User: The target is the UPF0201 protein AC479_01890 from Candidatus Bathyarchaeota: MDEVTVFIQAEIKSTESEEKVNSAIMNVFGDINTIIDSINESKILKCKLKGRESLFRFKDMLRLDRIRDASRKALLKCIVGNKIVFFLNKQVAFVNHVSFSEEVSESPLGPIRVEIHSDNPKSLINWLAPKKIKSGD
The starting design is an antibody Fv: VH: QVQLVQSGAEVKKPGASVKVSCKASGYDFTYDNINWMRQAPGQGLEWMGWIDPLVGKATYADKFQGRVTFTLDTSISTAYMELSRLRSDDTAVYYCARPNDFDLSALAYWGQGTLVTVSS VL: DVVMTQSPLSLPVTLGQPASISCRSSQSLQSYGGSNYLHWYLQKPGQSPQLLIYLGSRRASGVPDRFSGSGSGTDFTLKISRVEAEDVGVYYCMQTYQYPHTFGQGTKLEIK

Predicted structure:
Amino acid sequence: MDEVTVFIQAEIKSTESEEKVNSAIMNVFGDINTIIDSINESKILKCKLKGRESLFRFKDMLRLDRIRDASRKALLKCIVGNKIVFFLNKQVAFVNHVSFSEEVSESPLGPIRVEIHSDNPKSLINWLAPKKIKSGD
Amino acid sequence: QVQLVQSGAEVKKPGASVKVSCKASGYDFTYDNINWMRQAPGQGLEWMGWIDPLVGKATYADKFQGRVTFTLDTSISTAYMELSRLRSDDTAVYYCARPNDFDLSALAYWGQGTLVTVSS
Amino acid sequence: DVVMTQSPLSLPVTLGQPASISCRSSQSLQSYGGSNYLHWYLQKPGQSPQLLIYLGSRRASGVPDRFSGSGSGTDFTLKISRVEAEDVGVYYCMQTYQYPHTFGQGTKLEIK
């Protein structure tokens, strides 16, 4: 079975609360343990998760926000070999929704970076954001 | 400060095995994969593979599959690389490395290197 | 395996002059979203490699702005605007688009 590892990171800007950044990530990925690294003048919140079960909440939010078709197209463009690398709007995540962003976000607070390692990225994306089912076959 | 400190130089005979250690400090050992590279004298760099400290899963370059084993001791934040059935062309400096904080594949933190000499 | 080819392999440069190193891959290193999984390292004499540029064009922490990376897909260039004595060493490109990760053969930069 494909073993999935999820790497999550977000910069914590000097004007931000660590608790708010942590909450944004937890809103999308559930209750998780996070670590904060300080590198020079930057703070980076990090989390690493194991298994497809770590993505259950994210998957559910794509359905509830009615963005599965758009999300599947976005995620397919983010495949890099055995990895999927994408970015989420941090402020949208803080209010319990999902919006994909660019790596260099228009938001002054920067994005949440998500990197997923999978032996079959396309299969994982089809599981996260299934196509609309067409009748007859 | 992130630091990777490797074990000292080794001299081995052909057919033996060598185990190089890489002790990590200054960060959460379980987050970043530990990469292993080698560099024969006067030659370029060669990626041997990596190990994921959270799940203990190793990925090996095909060239080394079957001869190299990556292991961990998370209680002392240490990664190990063991290369078996040594040949003279395994003489090289072996490096461990960890990714930078902004991209998980670019290697920003390197150990000092461990020279392994294989000679009769 | 993705083959990484550097040119030139030897690069003598006059102090204070620009330098340019090419790296070409046997397949595209660019994701559909535009990111290039190509990194540049410098190995100074007697030292471990140090990261200079990641994802094609981003300078690593502490790297002087005289170093820049450009290119996309299969063709990448590292430029040094003004070579200094401390820039002597061997430059490597590395792809991390797919397993196994692979390095170029290296470019040795020397002061004339």
């Amino acid at each position: 079975m494909d073993e999935v590892t999820v790497f999550i990171q977000a910069e914590i800007k000097s004007t931000e609360s660590e608790e708010k950044v942590n909450s944004a990530i937890m809103n999308v990925f559930g209750d998780i343990n996070t670590i904060i690294d300080s590198i020079n003048e930057s703070k980076i919140l990090k989390c690493k998760l194991k298994g497809r079960e770590s993505l259950f909440r994210f998957k559910d939010m794509l359905r509830l926000d009615r963005i599965r078709d758009a999300s599947r197209k976005a995620l397919l463009k983010c495949i890099v070999g055995n990895k999927i690398v994408f970015f989420l709007n941090k402020q949208v995540a803080f209010v319990n929704h999902v919006s994909f962003s660019e790596e260099v976000s228009e938001s002054p607070l920067g994005p949440i970076r998500v990197e997923i390692h999978s032996d079959n990225p396309k299969s994982l994306i089809n599981w996260l954001a299934p196509k609309k089912i067409k009748s007859g076959d | 400060q992130v630091q990777l400190v490797q074990s000292g130089a080794e001299v081995k005979k052909p057919g033996a095995s060598v185990k190089v250690s890489c002790k990590a400090s200054g960060y959460d050992f379980t987050y970043d994969n530990i990469n292993w590279m080698r560099q024969a004298p006067g030659q370029g760099l060669e990626w041997m593979g990596w190990i994921d400290p959270l799940v203990g899963k190793a990925t090996y370059a095909d060239k080394f599959q079957g001869r190299v084993t990556f292991t961990l001791d998370t209680s002392i934040s240490t990664a190990y690389m063991e290369l078996s059935r040594l040949r003279s062309d395994d003489t090289a400096v072996y490096y461990c490395a960890r990714p930078n904080d902004f991209d998980l594949s670019a290697l920003a933190y390197w150990g000092q290197g461990t020279l392994v000499t294989v000679s009769s | 395996d993705v083959v990484m080819t550097q040119s030139p392999l030897s690069l003598p440069v006059t102090l204070g002059q620009p330098a340019s190193i090419s790296c070409r891959s046997s397949q595209s290193l660019q994701s559909y979203g535009g990111s290039n999984y190509l990194h540049w390292y410098l190995q100074k004499p007697g030292q471990s490699p140090q990261l200079l540029i990641y994802l094609g064009s981003r300078r690593a922490s502490g790297v002087p702005d005289r170093f820049s990376g450009s290119g996309s897909g299969t063709d990448f260039t590292l430029k040094i605007s003004r070579v200094e004595a401390e820039d002597v060493g061997v430059y490597y490109c590395m792809q991390t688009y797919q397993y196994p990760h692979t390095f170029g053969q290296g470019t040795k930069l020397e002061i004339k």
How does it sit on the target?

Model: Every structure and binding outcome here is predicted, not measured. Numbering runs sequentially along each chain, with HC for the binder's heavy chain and LC for its light chain.

The HC loops lie across target strands. HC Tyr31 rests against target Phe7 and Lys46 through Lys48, while HC Asp101 reaches target Ile39 and Ile44. The LC loops cover target Val80 and the nearby helix residue Lys77.

User: LC Ser61 hydrogen-bonds to target Asn40. Does LC Ser61 to Gly improve predicted affinity?

Model: No, predicted affinity is steady, so the start remains the parent, the design on which edits are made. Glycine has no hydroxyl and keeps no lasting target contact, which suggests that bond contributes little.

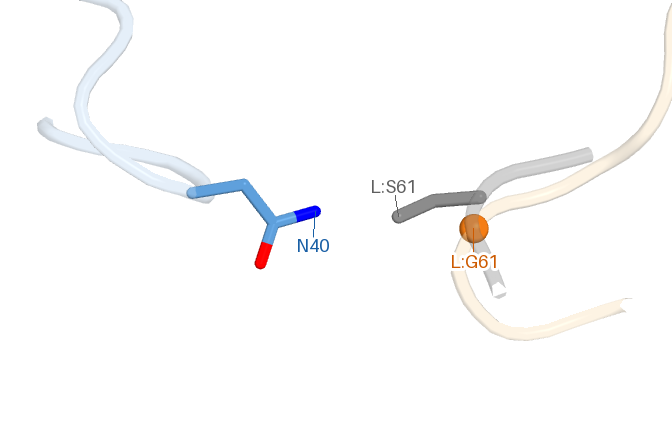
LC Ser61 to Gly beside target Asn40, with the old side chain gray, the new one orange and target residues blue. The close-ups each come from a single predicted structure, whose polar contacts are dashed; a bond that most other predictions lack is treated as absent in the text.

User: HC Arg98 sits near the like charge of target Lys46. Would HC Arg98 to Trp make a stronger or weaker candidate?

Model: Far weaker, the prediction suggests, and the edit is dropped. No reliable binding arrangement emerges. The bulky ring may disturb the base of the third HC loop, outweighing any relief from repulsion.

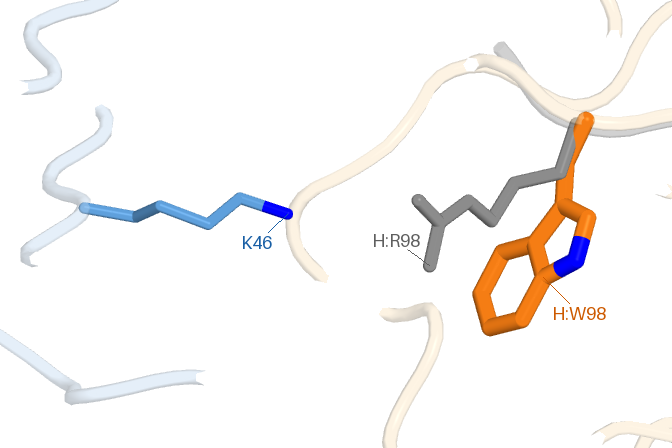
HC Arg98 to Trp near target Lys46.

User: HC Asp28 touches target Ile35, and LC Tyr32 lies against target Lys77. With HC Asp28 to Trp and LC Tyr32 to Asp, is binding tightened or loosened?

Model: Greatly loosened, by the look of the prediction, so the parent stays. The complex is too uncertain to read contacts from, and this design alone cannot divide the blame between added bulk and a lost ring.

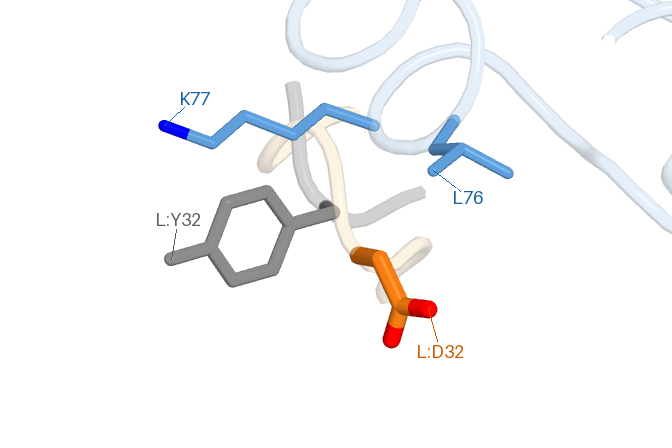
LC Tyr32 to Asp beside target Leu76 and Lys77.

User: HC Asn33 hydrogen-bonds to target Lys48. HC Asp101 touches target Ile39 and Ile44 and forms a salt bridge with Lys46, but sits near acidic Asp37. Could HC Asn33 to Asp with HC Asp101 to Leu give a tighter hold?

Model: No, the modelled hold stays similar, and neither edit is kept. HC Asp33 only grazes target Lys48. HC Leu101 loses the salt bridge but keeps the packing and a backbone hydrogen bond to target Gln9. Reduced repulsion may offset the lost polar contacts.

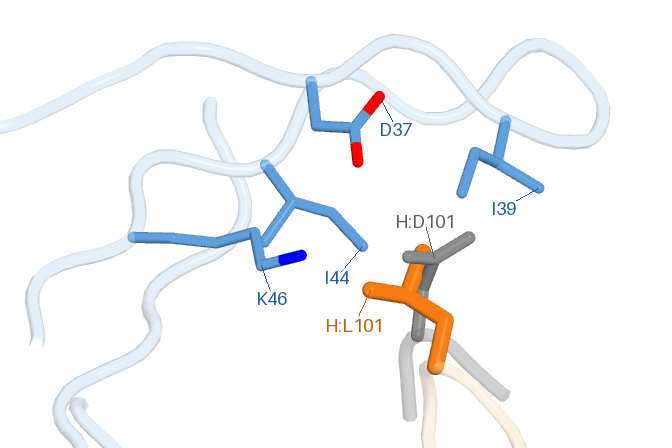
HC Asp101 to Leu among target Asp37, Ile39, Ile44 and Lys46.

User: HC Tyr31 contacts target Phe7, Lys46, Cys47 and Lys48, and hydrogen-bonds to the backbone of Ile8. Would HC Tyr31 to Ser be expected to raise or lower binding?

Model: Lower it sharply, according to the prediction, so tyrosine stays. The binder has no dependable placement. Serine is probably too short to cover these strands or reach the same backbone with its hydroxyl.

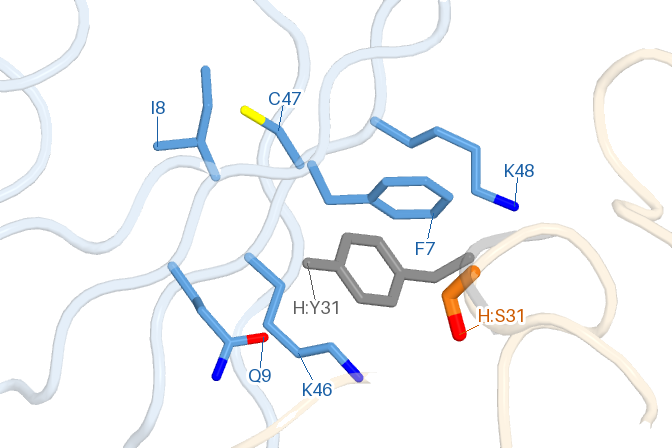
HC Tyr31 to Ser with target Phe7, Ile8, Gln9 and Lys46 through Lys48.

User: HC Asp101 still pairs with target Lys46, close to Asp37. Can I order HC Asp101 to Glu without worrying about losing binding?

Model: Yes, binding is predicted to improve, and this becomes the parent. HC Glu101 keeps its contacts with target Gln9 and Ile39, and HC Phe102 now meets Ile39 too. The longer side chain may let the loop settle better. Charge offers no clear explanation, since the salt bridge disappears and target Asp37 remains close.

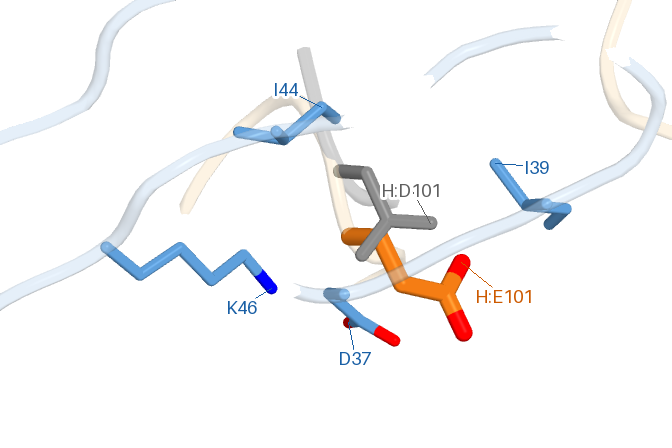
HC Asp101 to Glu among target Asp37, Ile39, Ile44 and Lys46.

User: LC Tyr32 rests on target Lys77. Does LC Tyr32 to Leu improve predicted affinity?

Model: No, predicted affinity drops steeply, and the parent stands. No convincing complex forms in the model. A flat ring can lie along lysine's hydrocarbon stem, and branched leucine may be a poor substitute.

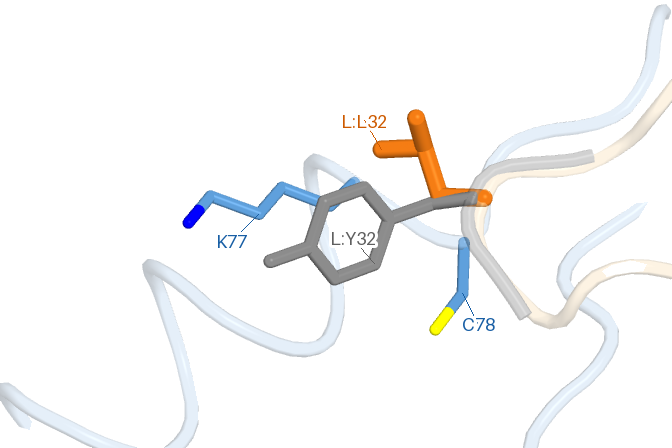
LC Tyr32 to Leu beside target Lys77 and Cys78.

User: LC Thr96 hydrogen-bonds through its backbone to target Lys83. Would LC Thr96 to Leu make a stronger or weaker candidate?

Model: Much weaker, as modelled, so threonine stays. The binder's position becomes uncertain. A backbone contact does not explain this sensitivity, though the small polar side chain may help shape its loop.

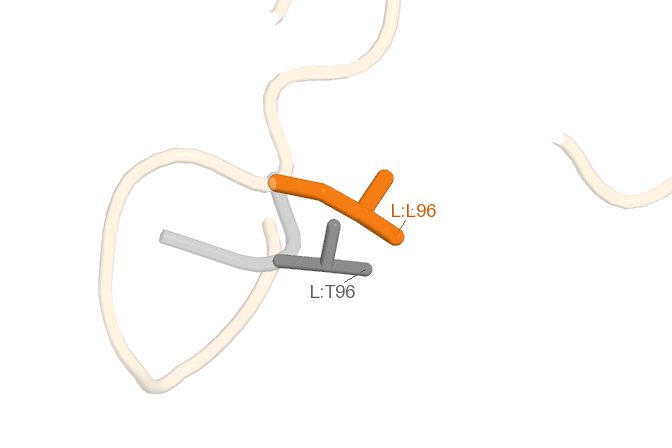
LC Thr96 to Leu, with no target residue close enough to draw.

User: With LC Tyr32 to Asp alone, replacing the ring against target Lys77, is binding tightened or loosened?

Model: Greatly loosened in the prediction, and the edit is discarded. There is no trustworthy pose to inspect. An acid might seem a natural partner for lysine, but the ring's packing appears to matter more here.

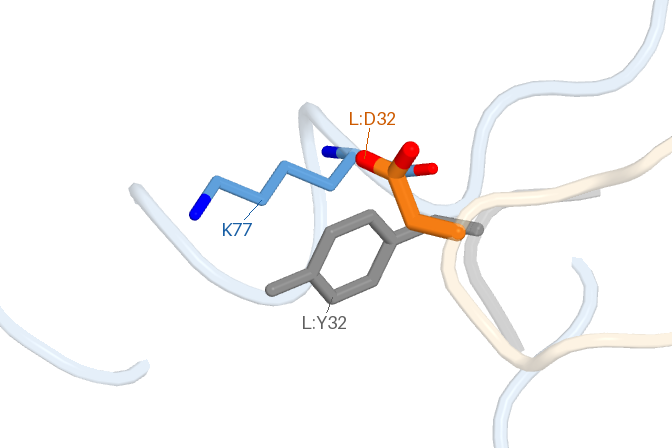
LC Tyr32 to Asp beside target Lys77.

User: LC Ser31 only brushes target Val80. Could LC Ser31 to Asp give a tighter hold?

Model: No, the computed hold is far looser, so the parent is unchanged. The model cannot place the binder reliably. A charge beside this nonpolar patch may be costly to strip of water, or it may distort the loop.

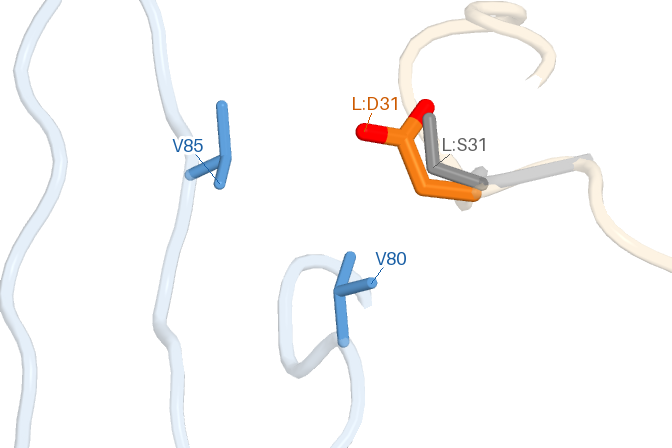
LC Ser31 to Asp, laid onto the parent's pose, near target Val80 and Val85.

User: LC Gly33 makes only glancing contact with target Glu103. Would LC Gly33 to His be expected to raise or lower binding?

Model: Raise it, the prediction says, and this design is the new parent. LC His33 nestles against target Cys78 and Phe87 and hydrogen-bonds to Glu102. Its ring probably fills unused space, offering both a packing surface and a polar nitrogen to this mixed patch.

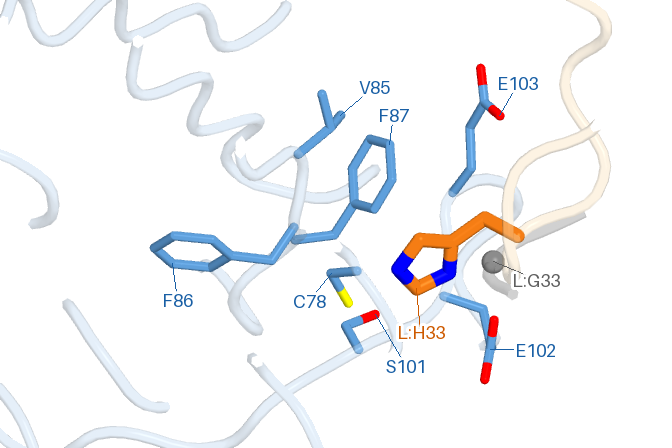
LC Gly33 to His among target residues including Cys78, Phe87, Glu102 and Glu103.

User: LC Tyr32 touches target Lys77, and LC Tyr97 touches target Val80. Can I order LC Tyr32 to Val with LC Tyr97 to Phe without losing binding?

Model: No, binding is expected to drop, and neither edit carries forward. LC Val32 meets target Lys77 and Cys78, while LC Phe97 still meets Val80. The earlier designs make losing LC Tyr32 the likelier cause, but this pair does not isolate it.

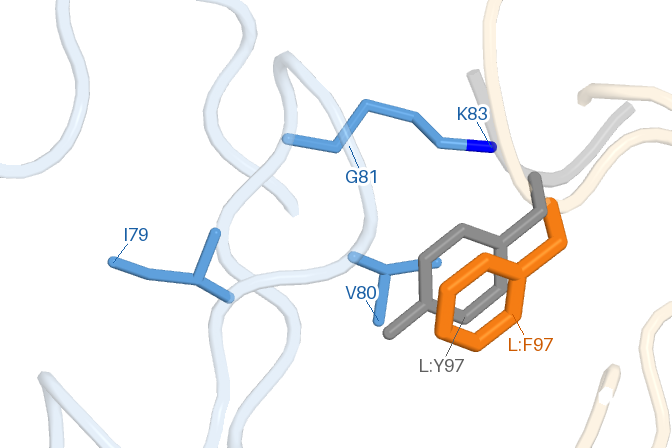
LC Tyr97 to Phe near target Ile79, Val80, Gly81 and Lys83.

User: LC Thr96 has its backbone bond to target Lys83. Does LC Thr96 to Tyr improve predicted affinity?

Model: No, predicted affinity drops, so the parent stays. The backbone bond survives and HC Asn33 gains a hydrogen bond to target Lys48, so the contacts leave the loss unexplained. Tyrosine and leucine may both be too large for this position.

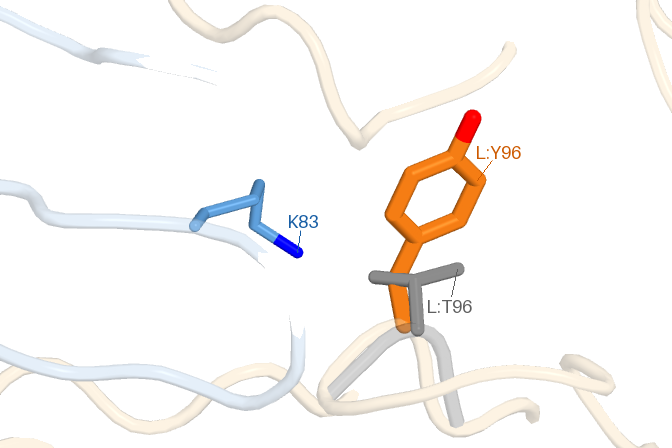
LC Thr96 to Tyr beside target Lys83.

User: HC Glu101 leans on target Ile39. Would HC Glu101 to Leu make a stronger or weaker candidate?

Model: Neither; it is modelled as equivalent, and glutamate stays. HC Leu101 touches target Asp37, Ile39, Ile44 and Lys46 and bonds through its backbone to Gln9, while HC Phe102 loses contact with Ile39. These changes may balance, and a negative charge here seems dispensable.

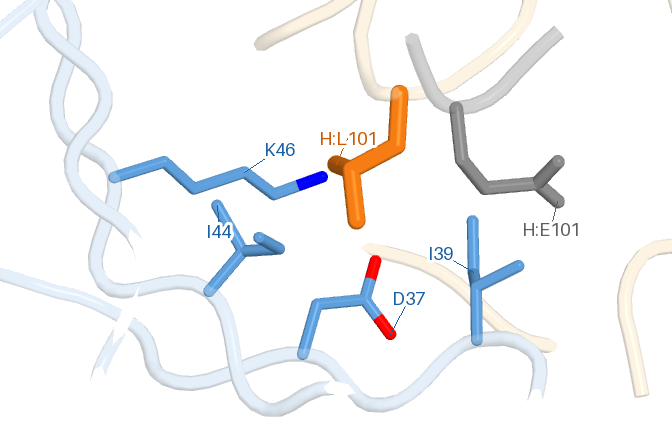
HC Glu101 to Leu among target Asp37, Ile39, Ile44 and Lys46.

User: HC Asp28 contacts target Ile35, and HC Val55 contacts target Lys50. With HC Asp28 to Thr and HC Val55 to Ile, is binding tightened or loosened?

Model: Seemingly neither, as computed, so the pair is set aside. HC Ile55 reaches target Glu3 as well as Lys50, but HC Thr28 only skims Ile35, and HC Tyr31 loses some of its strand contacts. Gains and losses may cancel.

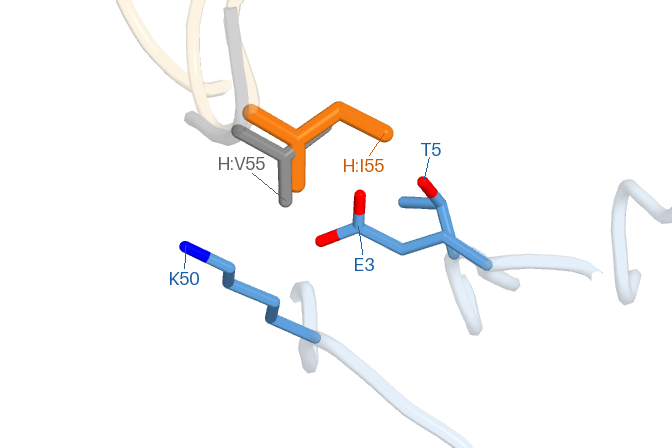
HC Val55 to Ile near target Glu3, Thr5 and Lys50.

User: HC Val55 still touches target Lys50, and LC Tyr99 lies against target Asn82. Could HC Val55 to Ile with LC Tyr99 to Asp give a tighter hold?

Model: Yes, a tighter hold is predicted, and both edits enter the parent. HC Ile55 again spans target Glu3 and Lys50, while LC Asp99 hardly reaches Asn82. Isoleucine's extra carbon may help, but it brings no net gain alongside HC Thr28, and neither edit is tested alone. The credit belongs to the pair.

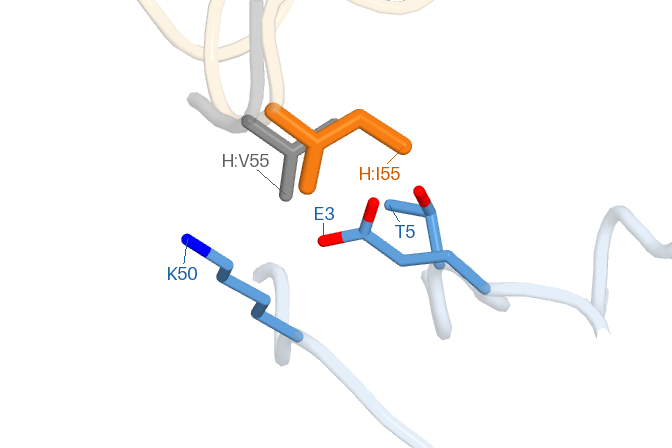
HC Val55 to Ile with target Glu3, Thr5 and Lys50.

User: HC Phe102 sits against target Ile39 and Ile44. Would HC Phe102 to Arg be expected to raise or lower binding?

Model: Neither; predicted binding is about the same, and phenylalanine stays. HC Arg102 keeps contact with target Ile44 but loses Ile39. Its long hydrocarbon stem may supply enough of the ring's packing.

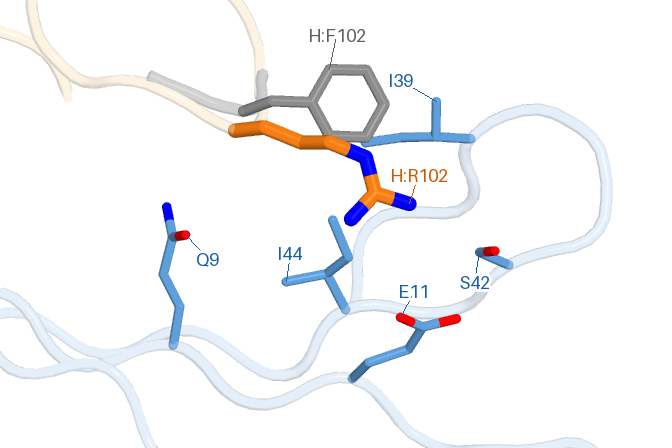
HC Phe102 to Arg near target Gln9, Glu11, Ile39, Ser42 and Ile44.

User: Which design ranks best overall?

Model: The best is the current parent: VH: QVQLVQSGAEVKKPGASVKVSCKASGYDFTYDNINWMRQAPGQGLEWMGWIDPLIGKATYADKFQGRVTFTLDTSISTAYMELSRLRSDDTAVYYCARPNEFDLSALAYWGQGTLVTVSS VL: DVVMTQSPLSLPVTLGQPASISCRSSQSLQSYHGSNYLHWYLQKPGQSPQLLIYLGSRRASGVPDRFSGSGSGTDFTLKISRVEAEDVGVYYCMQTYQDPHTFGQGTKLEIK
It carries HC Val55 to Ile, HC Asp101 to Glu, LC Gly33 to His and LC Tyr99 to Asp. Its predicted binding is far better than the start's, and its interface is modelled with confidence.

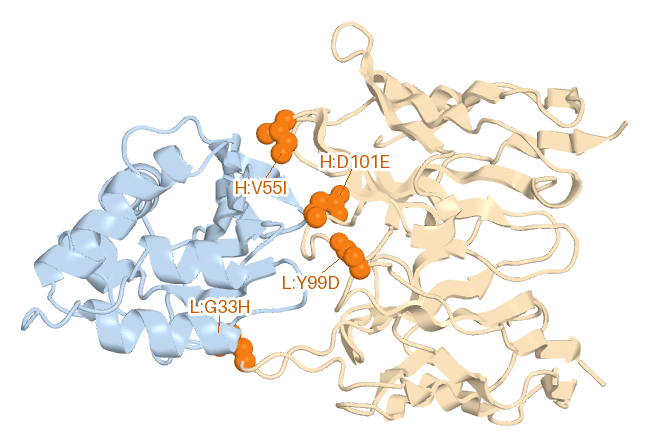
The whole final complex, with the target pale blue, the binder pale orange and side chains that differ from the start as orange spheres.

User: What does this target want from a binder?

Model: The predictions favor tyrosine at HC 31, across the target strands around Phe7 and Lys48, and at LC 32, against target Lys77. They also favor histidine at LC 33, combining packing on target Cys78 and Phe87 with a hydrogen bond to Glu102. At HC 101, by target Ile39, glutamate ranks above aspartate, and leucine matches glutamate in a later parent. HC Ile55 and LC Asp99 are favored together.

Salt bridges from HC Asp52 to target Lys48 and from LC Arg58 to target Glu103 appear in both the starting and final models, though no edit tests them. LC 61 tolerates glycine, and HC 102 tolerates arginine.

The predictions argue against removing the ring of HC Tyr31 or LC Tyr32, placing aspartate at LC 31, enlarging LC Thr96 or putting tryptophan at HC 98. Those last three positions appear sensitive even though their side chains make little direct contact with the target.